Client: The target is a phage-related protein from Persephonella: MAEILVLTDDKVYRLYILDSVVKDIDKLKDKRSIKSIKIGIGRLAERIPNKPEQWESIKGCENLFELKIKPYRLACYVKGMDILILHIWRVQKNMSKQKRVDIEKACRIAKEVKDEFEKLVRGI

The starting antibody Fv, numbered sequentially along each chain, is: VH: EVKLVESGGDLVKPGGSLKLSCAASGFISFFARMSWVRQTPDKRLEWVATIKLDGDGTYYPDSVKGRFTISRDNAKNTLYLQIDSLKSEDTAIYFCARSIYRTNFDYWGQGTSVTVSS VL: DIVMTQSPATLSVTPGDRVSLSCRASQTVRAYLHWYQQKSHESPRLLIKFASQLLSGIPSRFSGSGSGSDFTLSINSVEPEDVGVYYCQNNRGNSYTFGGGTKLEIK

The two are predicted to dock like this:
């Protein structure tokens, strides 16, 4: 099972990330993309975006949202002021098929880690 | 796997200066921070410097602020600690350590020894 | 600043004993408390993070408990290889504070 890492604990939102997502981001090798993702994560720690081109609920998966950082999406599980980033993917031209696969994966991951995440949040 | 190797420890006189190095091998996540932690002769551990790898932010405890400067050379994958105005209380083994963000230290080097003696 | 106080300073035990090492914070640190083991002539090694999360590869005889300001590292059956000094550590803001350590030794 992927490990839950604490990213922030002194901002408006406490952010967490799976170690698998950190590894996926590090594999990008493109410093501009990594920087954009880190800026977007940093903004999320201060405020949930209010525009659908930035932030959108994932239907069929309770408390799961996508953070949109072109061309990437990050699946975020939200419990109050605590947000777990649990999946990242790149959006491509044939988006509907790829988006469905990645959304289903994010939902599955959320179910797998929900109990561990909520236990961690209560202890912090 | 991250491996950390410190060097540059020496015997120095009070008032002198010294520059420590930490060579890192393996991939270091852009979420990582690098730190120096020292162990004094009484076996106490003290954090003395941290640098963020993603934005060059640096942090120090008040006890060393103004005398210690942490820096890095990304091309060489090397971390440095400049220690100025050395005092006898700076005598310690200096470890280089990594954290993911700012919580705990999951990789440590073997340390380099600094002795400040007149 | 947060002061981390470890007790006892030295703990002498027989292999097979159950032992508990105490770490107390001068203020609440919630679960931001981590444990390290340092064997003779080695660097510290992270054992437990966030009070109770055992790192991969650490023997299951080690466990951590507590939250707030009172924390315990337990070894349910001490082995000779467990000899060393154990440190607790808190992070707050961009600062790190270590306890003074507990030396575990075999009688």
């Amino acid at each position: 099972m992927a490990e839950i890492l604490v990213l922030t604990d002194d901002k408006v939102y406490r952010l967490y990330i799976l170690d698998s997502v950190v590894k996926d981001i590090d594999k990008l090798k493109d410093k501009r993309s990594i920087k954009s993702i880190k800026i977007g994560i940093g903004r999320l720690a201060e405020r949930i975006p209010n525009k659908p081109e930035q932030w959108e609920s994932i239907k069929g998966c309770e408390n799961l949202f996508e953070l949109k950082i072109k061309p990437y999406r990050l699946a975020c599980y939200v419990k109050g002021m605590d947000i777990l980033i649990l999946h990242i993917w790149r959006v491509q031209k044939n988006m509907s098929k790829q988006k469905r696969v990645d959304i289903e994966k994010a939902c599955r991951i959320a179910k797998e880690v929900k109990d561990e995440f909520e236990k961690l949040v209560r202890g912090i | 796997e991250v491996k950390l190797v410190e060097s540059g420890g020496d015997l120095v006189k009070p008032g002198g200066s010294l520059k420590l190095s930490c060579a890192a091998s393996g991939f270091i996540s852009f979420f990582a921070r690098m730190s120096w932690v020292r162990q004094t002769p009484d076996k106490r551990l003290e954090w003395v410097a941290t640098i963020k790898l993603d934005g060059d932010g640096t942090y120090y405890p008040d006890s060393v602020k103004g005398r210690f400067t942490i820096s890095r050379d990304n091309a060489k994958n090397t971390l440095y600690l400049q220690i100025d105005s050395l005092k006898s209380e700076d005598t310690a083994i200096y470890f280089c350590a990594r954290s993911i963000y700012r919580t705990n230290f999951d990789y440590w080097g073997q340390g380099t020894s600094v002795t400040v003696s007149s | 600043d947060i002061v981390m106080t470890q007790s006892p300073a030295t703990l002498s035990v027989t292999p097979g004993d159950r032992v508990s090492l105490s770490c107390r914070a001068s203020q609440t640190v919630r679960a931001y408390l981590h444990w390290y083991q340092q064997k003779s002539h080695e660097s510290p090694r992270l054992l437990i993070k966030f009070a109770s999360q055992l790192l991969s590869g650490i023997p299951s005889r080690f466990s951590g408990s507590g939250s707030g300001s009172d924390f315990t590292l337990s070894i349910n059956s001490v082995e000779p290889e467990d000899v060393g000094v154990y440190y607790c550590q808190n992070n707050r803001g961009n600062s790190y504070t270590f306890g003074g350590g507990t030396k575990l030794e075999i009688k």

Consultant: Every structure and outcome here is a computed prediction, untested by experiment.

Client: How does VH Ser29Pro change affinity for the target?

Consultant: It is predicted to lower it. Ser29, in CDR-H1, hydrogen-bonds to Asp26 on a target helix. Proline has no hydrogen-bond donor and constrains the backbone, which may be why no reliable pose emerges. The starting design remains the current lead.

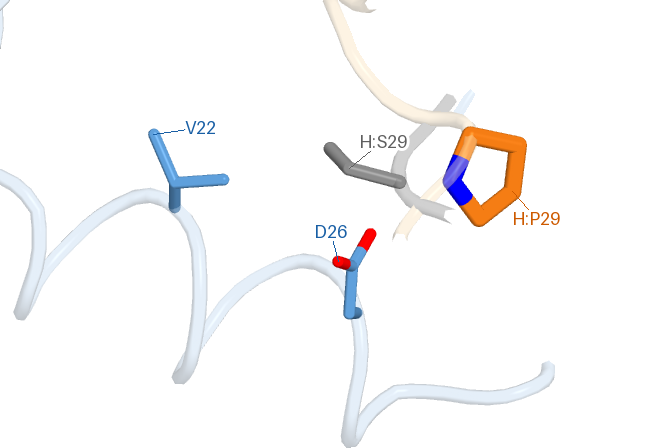
VH Ser29Pro near target Val22 and Asp26, with the old side chain gray, the new one orange and target residues blue. Throughout, dashed lines are the polar contacts of just the one model drawn; the text follows the consensus of the predictions, so the two can differ.

Client: Is VH Phe27Arg predicted to improve on the current lead?

Consultant: No, it is roughly equal and is not kept. Arginine rests against target Asp26 as phenylalanine does and adds a hydrogen bond to its backbone, while VH Phe31 loses contact with target Leu7. An aromatic ring seems unnecessary at position 27.

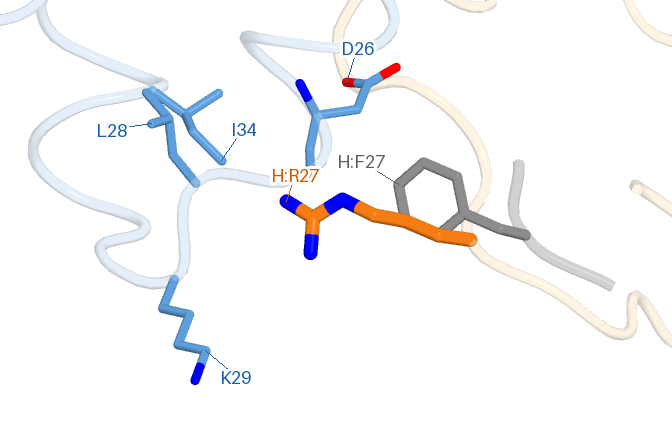
VH Phe27Arg with target Asp26, Leu28, Lys29 and Ile34.

Client: What's VH Thr103Asn likely to do to binding?

Consultant: The prediction is that it enhances it, making this the current lead. Threonine in CDR-H3 only grazes target Val6. Asparagine packs against Leu5 and Val6 and hydrogen-bonds to the Val6 backbone. Its amide plausibly suits the exposed backbone of this target strand.

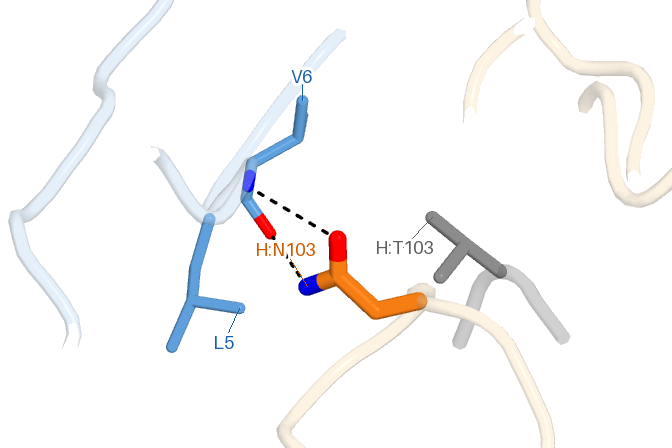
VH Thr103Asn with target Leu5 and Val6.

Client: By your best estimate, do VH Phe27Lys and Ser29Tyr together strengthen, weaken or preserve binding?

Consultant: They weaken it, by this estimate, and are dropped. Lys27 behaves like the earlier arginine. Tyr29 lies against target Val22, Lys23 and Asp26 but gives up serine's hydrogen bond, and VH Phe30 loses its backbone bond to target Lys38. I suspect the bulky tyrosine, though this round does not isolate it.

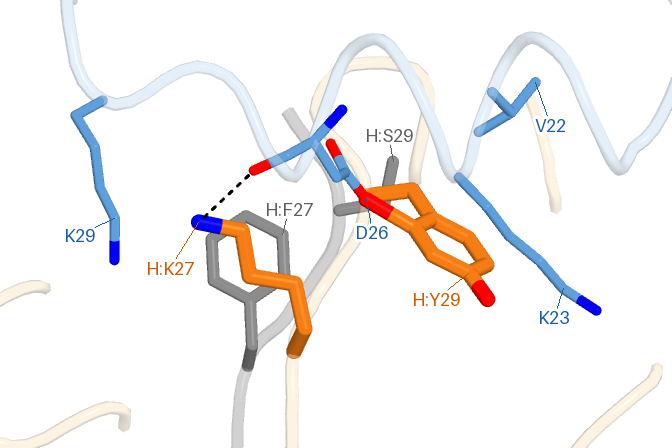
VH Ser29Tyr and Phe27Lys with target Val22, Lys23, Asp26 and Lys29.

Client: Does combining VH Ser29Arg, VH Ile100Tyr and VL Ser56Tyr compromise binding?

Consultant: No, it is predicted to match the current lead, which stays. Arg29 retains a hydrogen bond to target Asp26, through the backbone. Tyr100 extends isoleucine's contact with target Leu5 to Val22, while VL Tyr56 hardly reaches the target. VH Phe27 and Phe30 lose their Asp26 contacts, so gains and losses may cancel.

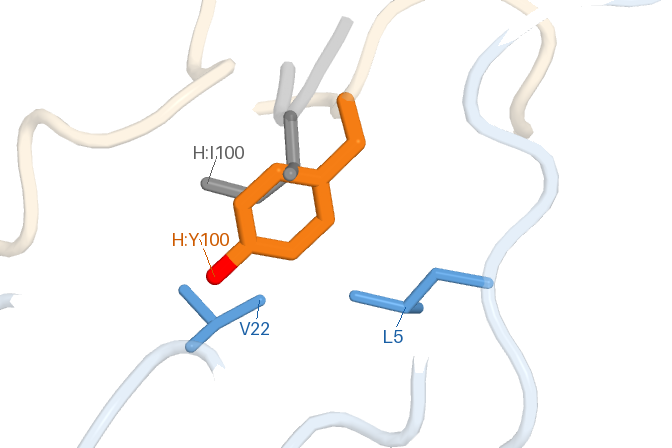
VH Ile100Tyr with target Leu5 and Val22.

Client: Do VH Tyr101Gln and VL Tyr32Phe improve recognition of the target?

Consultant: Yes, predicted recognition improves, and both enter the current lead. Gln101 keeps tyrosine's contact with target Leu7, which VH Phe31 now touches again. In CDR-L1, Phe32 gives up a hydrogen bond to target Asp9 but adds packing on Val6. A nonpolar ring may suit that spot, although either mutation could be responsible.

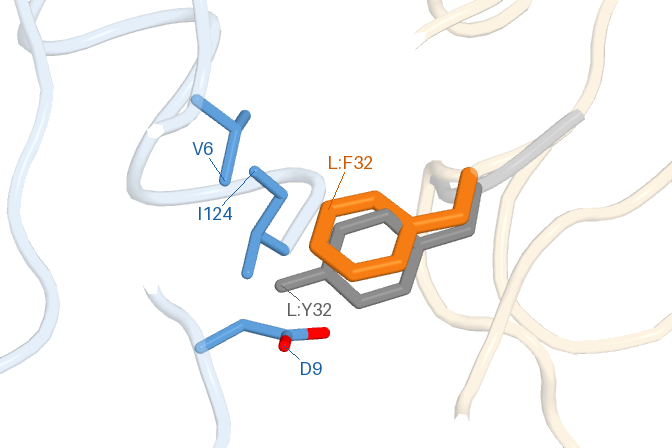
VL Tyr32Phe with target Val6, Asp9 and Ile124.

Client: How do VH Phe30Ile, VH Arg33Gln and VL Phe32Tyr change affinity?

Consultant: They are predicted to lower it, so none is kept. Ile30 still touches target Ile34 but lacks the backbone bond to Lys38. VH position 33 has no stable contact either way. Tyr32 recovers the bond to target Asp9 and loses Val6, which fits a preference for phenylalanine without proving it.

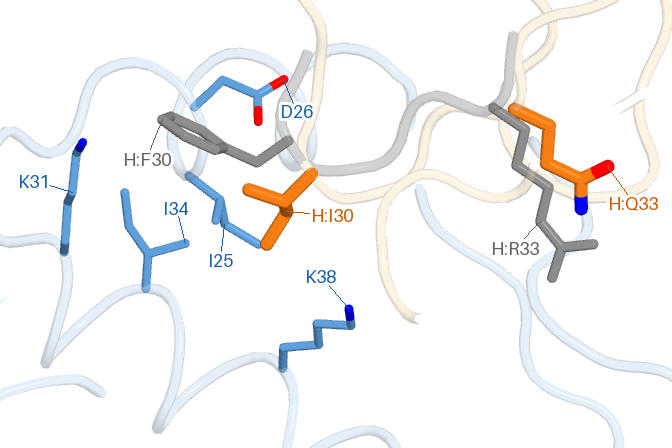
VH Phe30Ile and Arg33Gln with target Ile25, Asp26, Lys31, Ile34 and Lys38.

Client: Is a variant with VH Ser29Gly, VL Arg30Lys and VL Phe32Glu predicted to be an improvement?

Consultant: No, it is a large step backward, with a different pose, and is discarded. Gly29 loses the bond to target Asp26, and Lys30 loses arginine's packing on target Ile124. Glu32 keeps Ile124 but leaves Val6 and Asp9, perhaps because its charge suits neither a greasy nor an acidic neighbor. The blame cannot be divided.

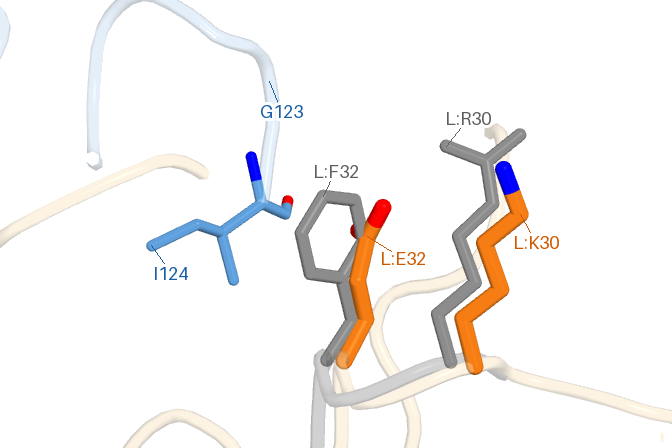
VL Phe32Glu and Arg30Lys with target Gly123 and Ile124, the old binder laid onto the new pose.

Client: What are VH Phe30Val and VL Gln53Thr likely to do to binding?

Consultant: Likely nothing, according to the prediction, so the current lead stands. Val30 preserves the backbone bonds to target Asp26 and Lys38 and the packing on Ile34, suggesting that the ring is dispensable. VL position 53 only skims target Glu116 with either side chain.

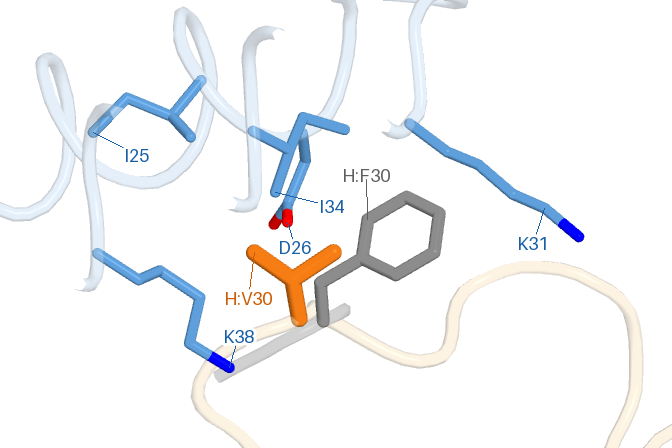
VH Phe30Val with target Ile25, Asp26, Lys31, Ile34 and Lys38.

Client: Would you estimate that VH Arg102Tyr with VL Ser52Thr strengthens, weakens or preserves binding?

Consultant: It preserves it, by this estimate, and is not adopted. Arginine's salt bridges to Asp9 and Asp10, in a target loop, give way to tyrosine packing on Leu7, Thr8 and Asp9. Thr52 loses a marginal contact with target Lys119. Those salt bridges appear replaceable.

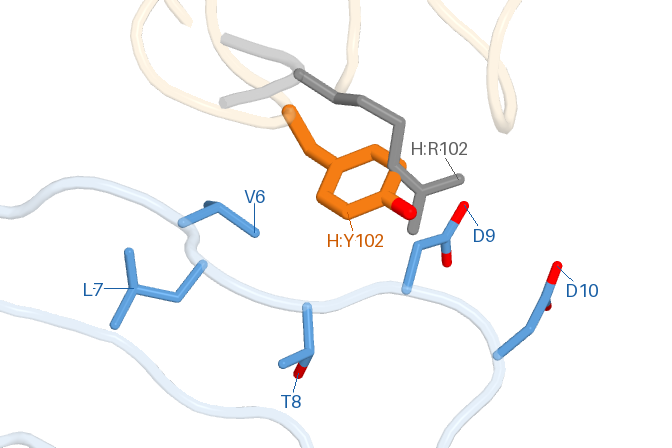
VH Arg102Tyr with target Val6, Leu7, Thr8, Asp9 and Asp10.

Client: Do VH Phe30Val, VH Arg102Gly and VL Phe50Lys compromise binding?

Consultant: No, they are a predicted improvement and join the current lead. Val30 keeps its backbone bonds, while Gly102 gives up the salt bridges. In CDR-L2, Lys50 trades packing on target Val6 for a salt bridge to Glu3 and a bond to the Ile4 backbone, still touching Leu120. The pose shifts, and VL Arg30 gains a hydrogen bond to target Tyr16 and a salt bridge to Asp82. Lysine's new partners and the room left by glycine could both contribute.

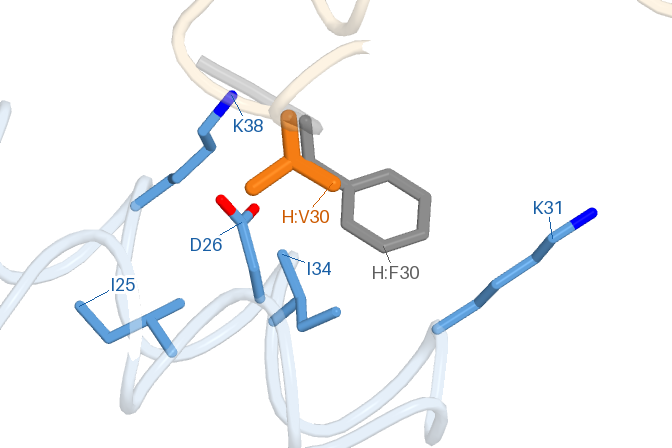
VH Phe30Val with target Ile25, Asp26, Lys31, Ile34 and Lys38.

Client: Does VH Phe31Arg confer improved recognition?

Consultant: No, predicted recognition worsens sharply, with no dependable pose, so Phe31 stays. Its ring sits among target Leu7, Val22, Ile25 and Lys38. Arginine would bring a charge into that mostly hydrophobic pocket, next to a lysine, which probably explains the loss.

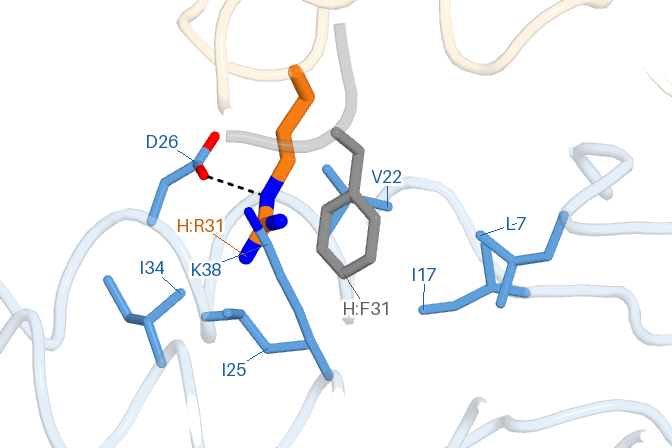
VH Phe31Arg with target Leu7, Ile17, Val22, Ile25, Asp26, Ile34 and Lys38.

Client: How do VH Gln101Met, VH Asn103Met and VL Asn94Lys change affinity?

Consultant: They are predicted to lower it greatly and are set aside. The methionines pack along target Leu5, Val6 and Leu7, but position 103 loses its bond to the Val6 backbone, and VL Lys50 loses its salt bridge to target Glu3. VL position 94 stays at the fringe of target Asp10. Nonpolar packing seems a poor substitute for the lost polar contacts, though no mutation is isolated.

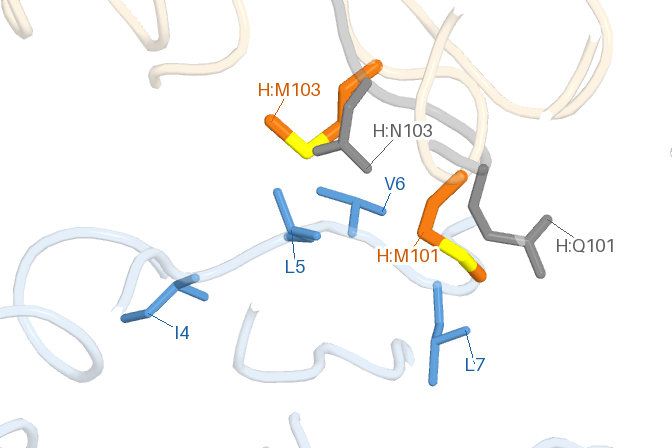
VH Asn103Met and Gln101Met with target Ile4, Leu5, Val6 and Leu7.

Client: Are VH Asp56Gly and Gly102Lys predicted to improve on the current lead?

Consultant: No, the result is roughly equal, and neither is kept. Position 56 makes no lasting contact before or after. Lys102 restores salt bridges to target Asp9 and Asp10, while VL Arg30 loses its bond to target Tyr16. Again, pairing with this acidic loop seems to bring little net gain.

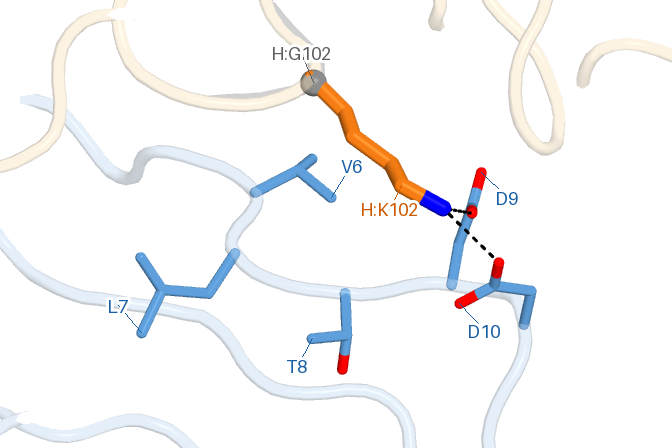
VH Gly102Lys with target Val6, Leu7, Thr8, Asp9 and Asp10.

Client: What's VH Asp54Phe likely to do to binding?

Consultant: It is expected to diminish it greatly, so Asp54 stays. This CDR-H2 aspartate forms a salt bridge with target Lys38. Phenylalanine packs on Lys38 and Ile41 but cannot pair with the charge, and VH Val30 and Phe31 also lose their Lys38 contacts. The aspartate probably holds that lysine in place for them.

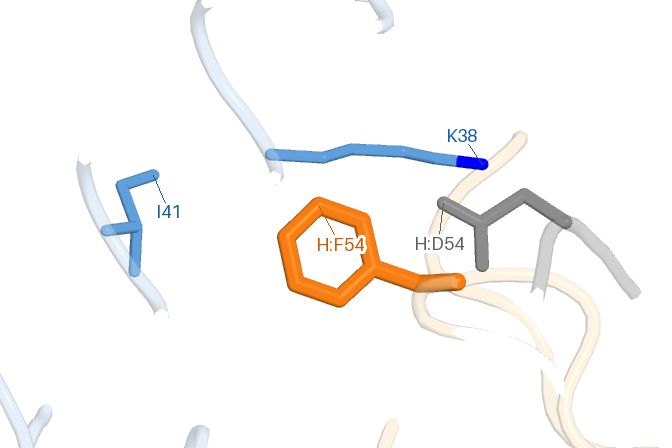
VH Asp54Phe with target Lys38 and Ile41.

Client: Which design is best overall?

Consultant: The one from round eleven, carrying VH Phe30Val, Tyr101Gln, Arg102Gly and Thr103Asn with VL Tyr32Phe and Phe50Lys. It is predicted to be far better than the start, though confidence in its interface is only moderate. Its sequence is: VH: EVKLVESGGDLVKPGGSLKLSCAASGFISVFARMSWVRQTPDKRLEWVATIKLDGDGTYYPDSVKGRFTISRDNAKNTLYLQIDSLKSEDTAIYFCARSIQGNNFDYWGQGTSVTVSS VL: DIVMTQSPATLSVTPGDRVSLSCRASQTVRAFLHWYQQKSHESPRLLIKKASQLLSGIPSRFSGSGSGSDFTLSINSVEPEDVGVYYCQNNRGNSYTFGGGTKLEIK

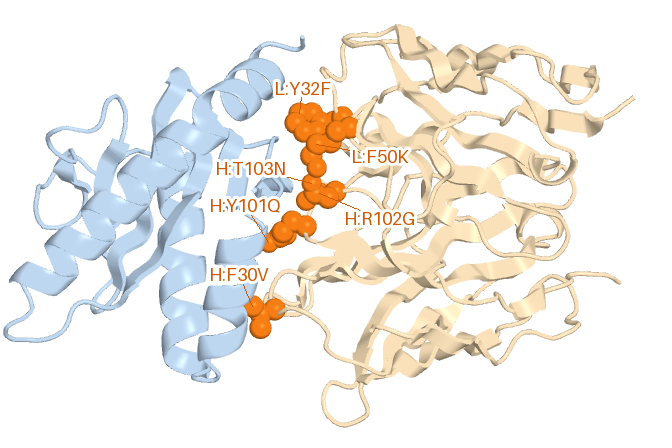
The whole final complex, with the target pale blue, the binder pale orange and side chains that differ from the start as orange spheres.

Client: What does this target want from a binder?

Consultant: The predictions favor a hydrophobic ring at VH 31 for the pocket around target Leu7, Val22 and Ile25, an acid at VH 54 for target Lys38, and asparagine at VH 103 for the target's Val6 backbone. Single mutations support each of these. They also favor a hydrogen bond from VH 29 to target Asp26, and a residue at VH 30, such as valine, that preserves the backbone bonds to target Asp26 and Lys38.

With less certainty, they favor glutamine at VH 101 against target Leu7, phenylalanine at VL 32 against Val6, lysine at VL 50 toward Glu3, and arginine at VL 30 toward Tyr16 and Asp82. VH 27 and 102 appear tolerant. The predictions argue against proline at VH 29, a positive charge at VH 31, and trading the polar contacts at VH 54 or 103 for hydrophobic bulk.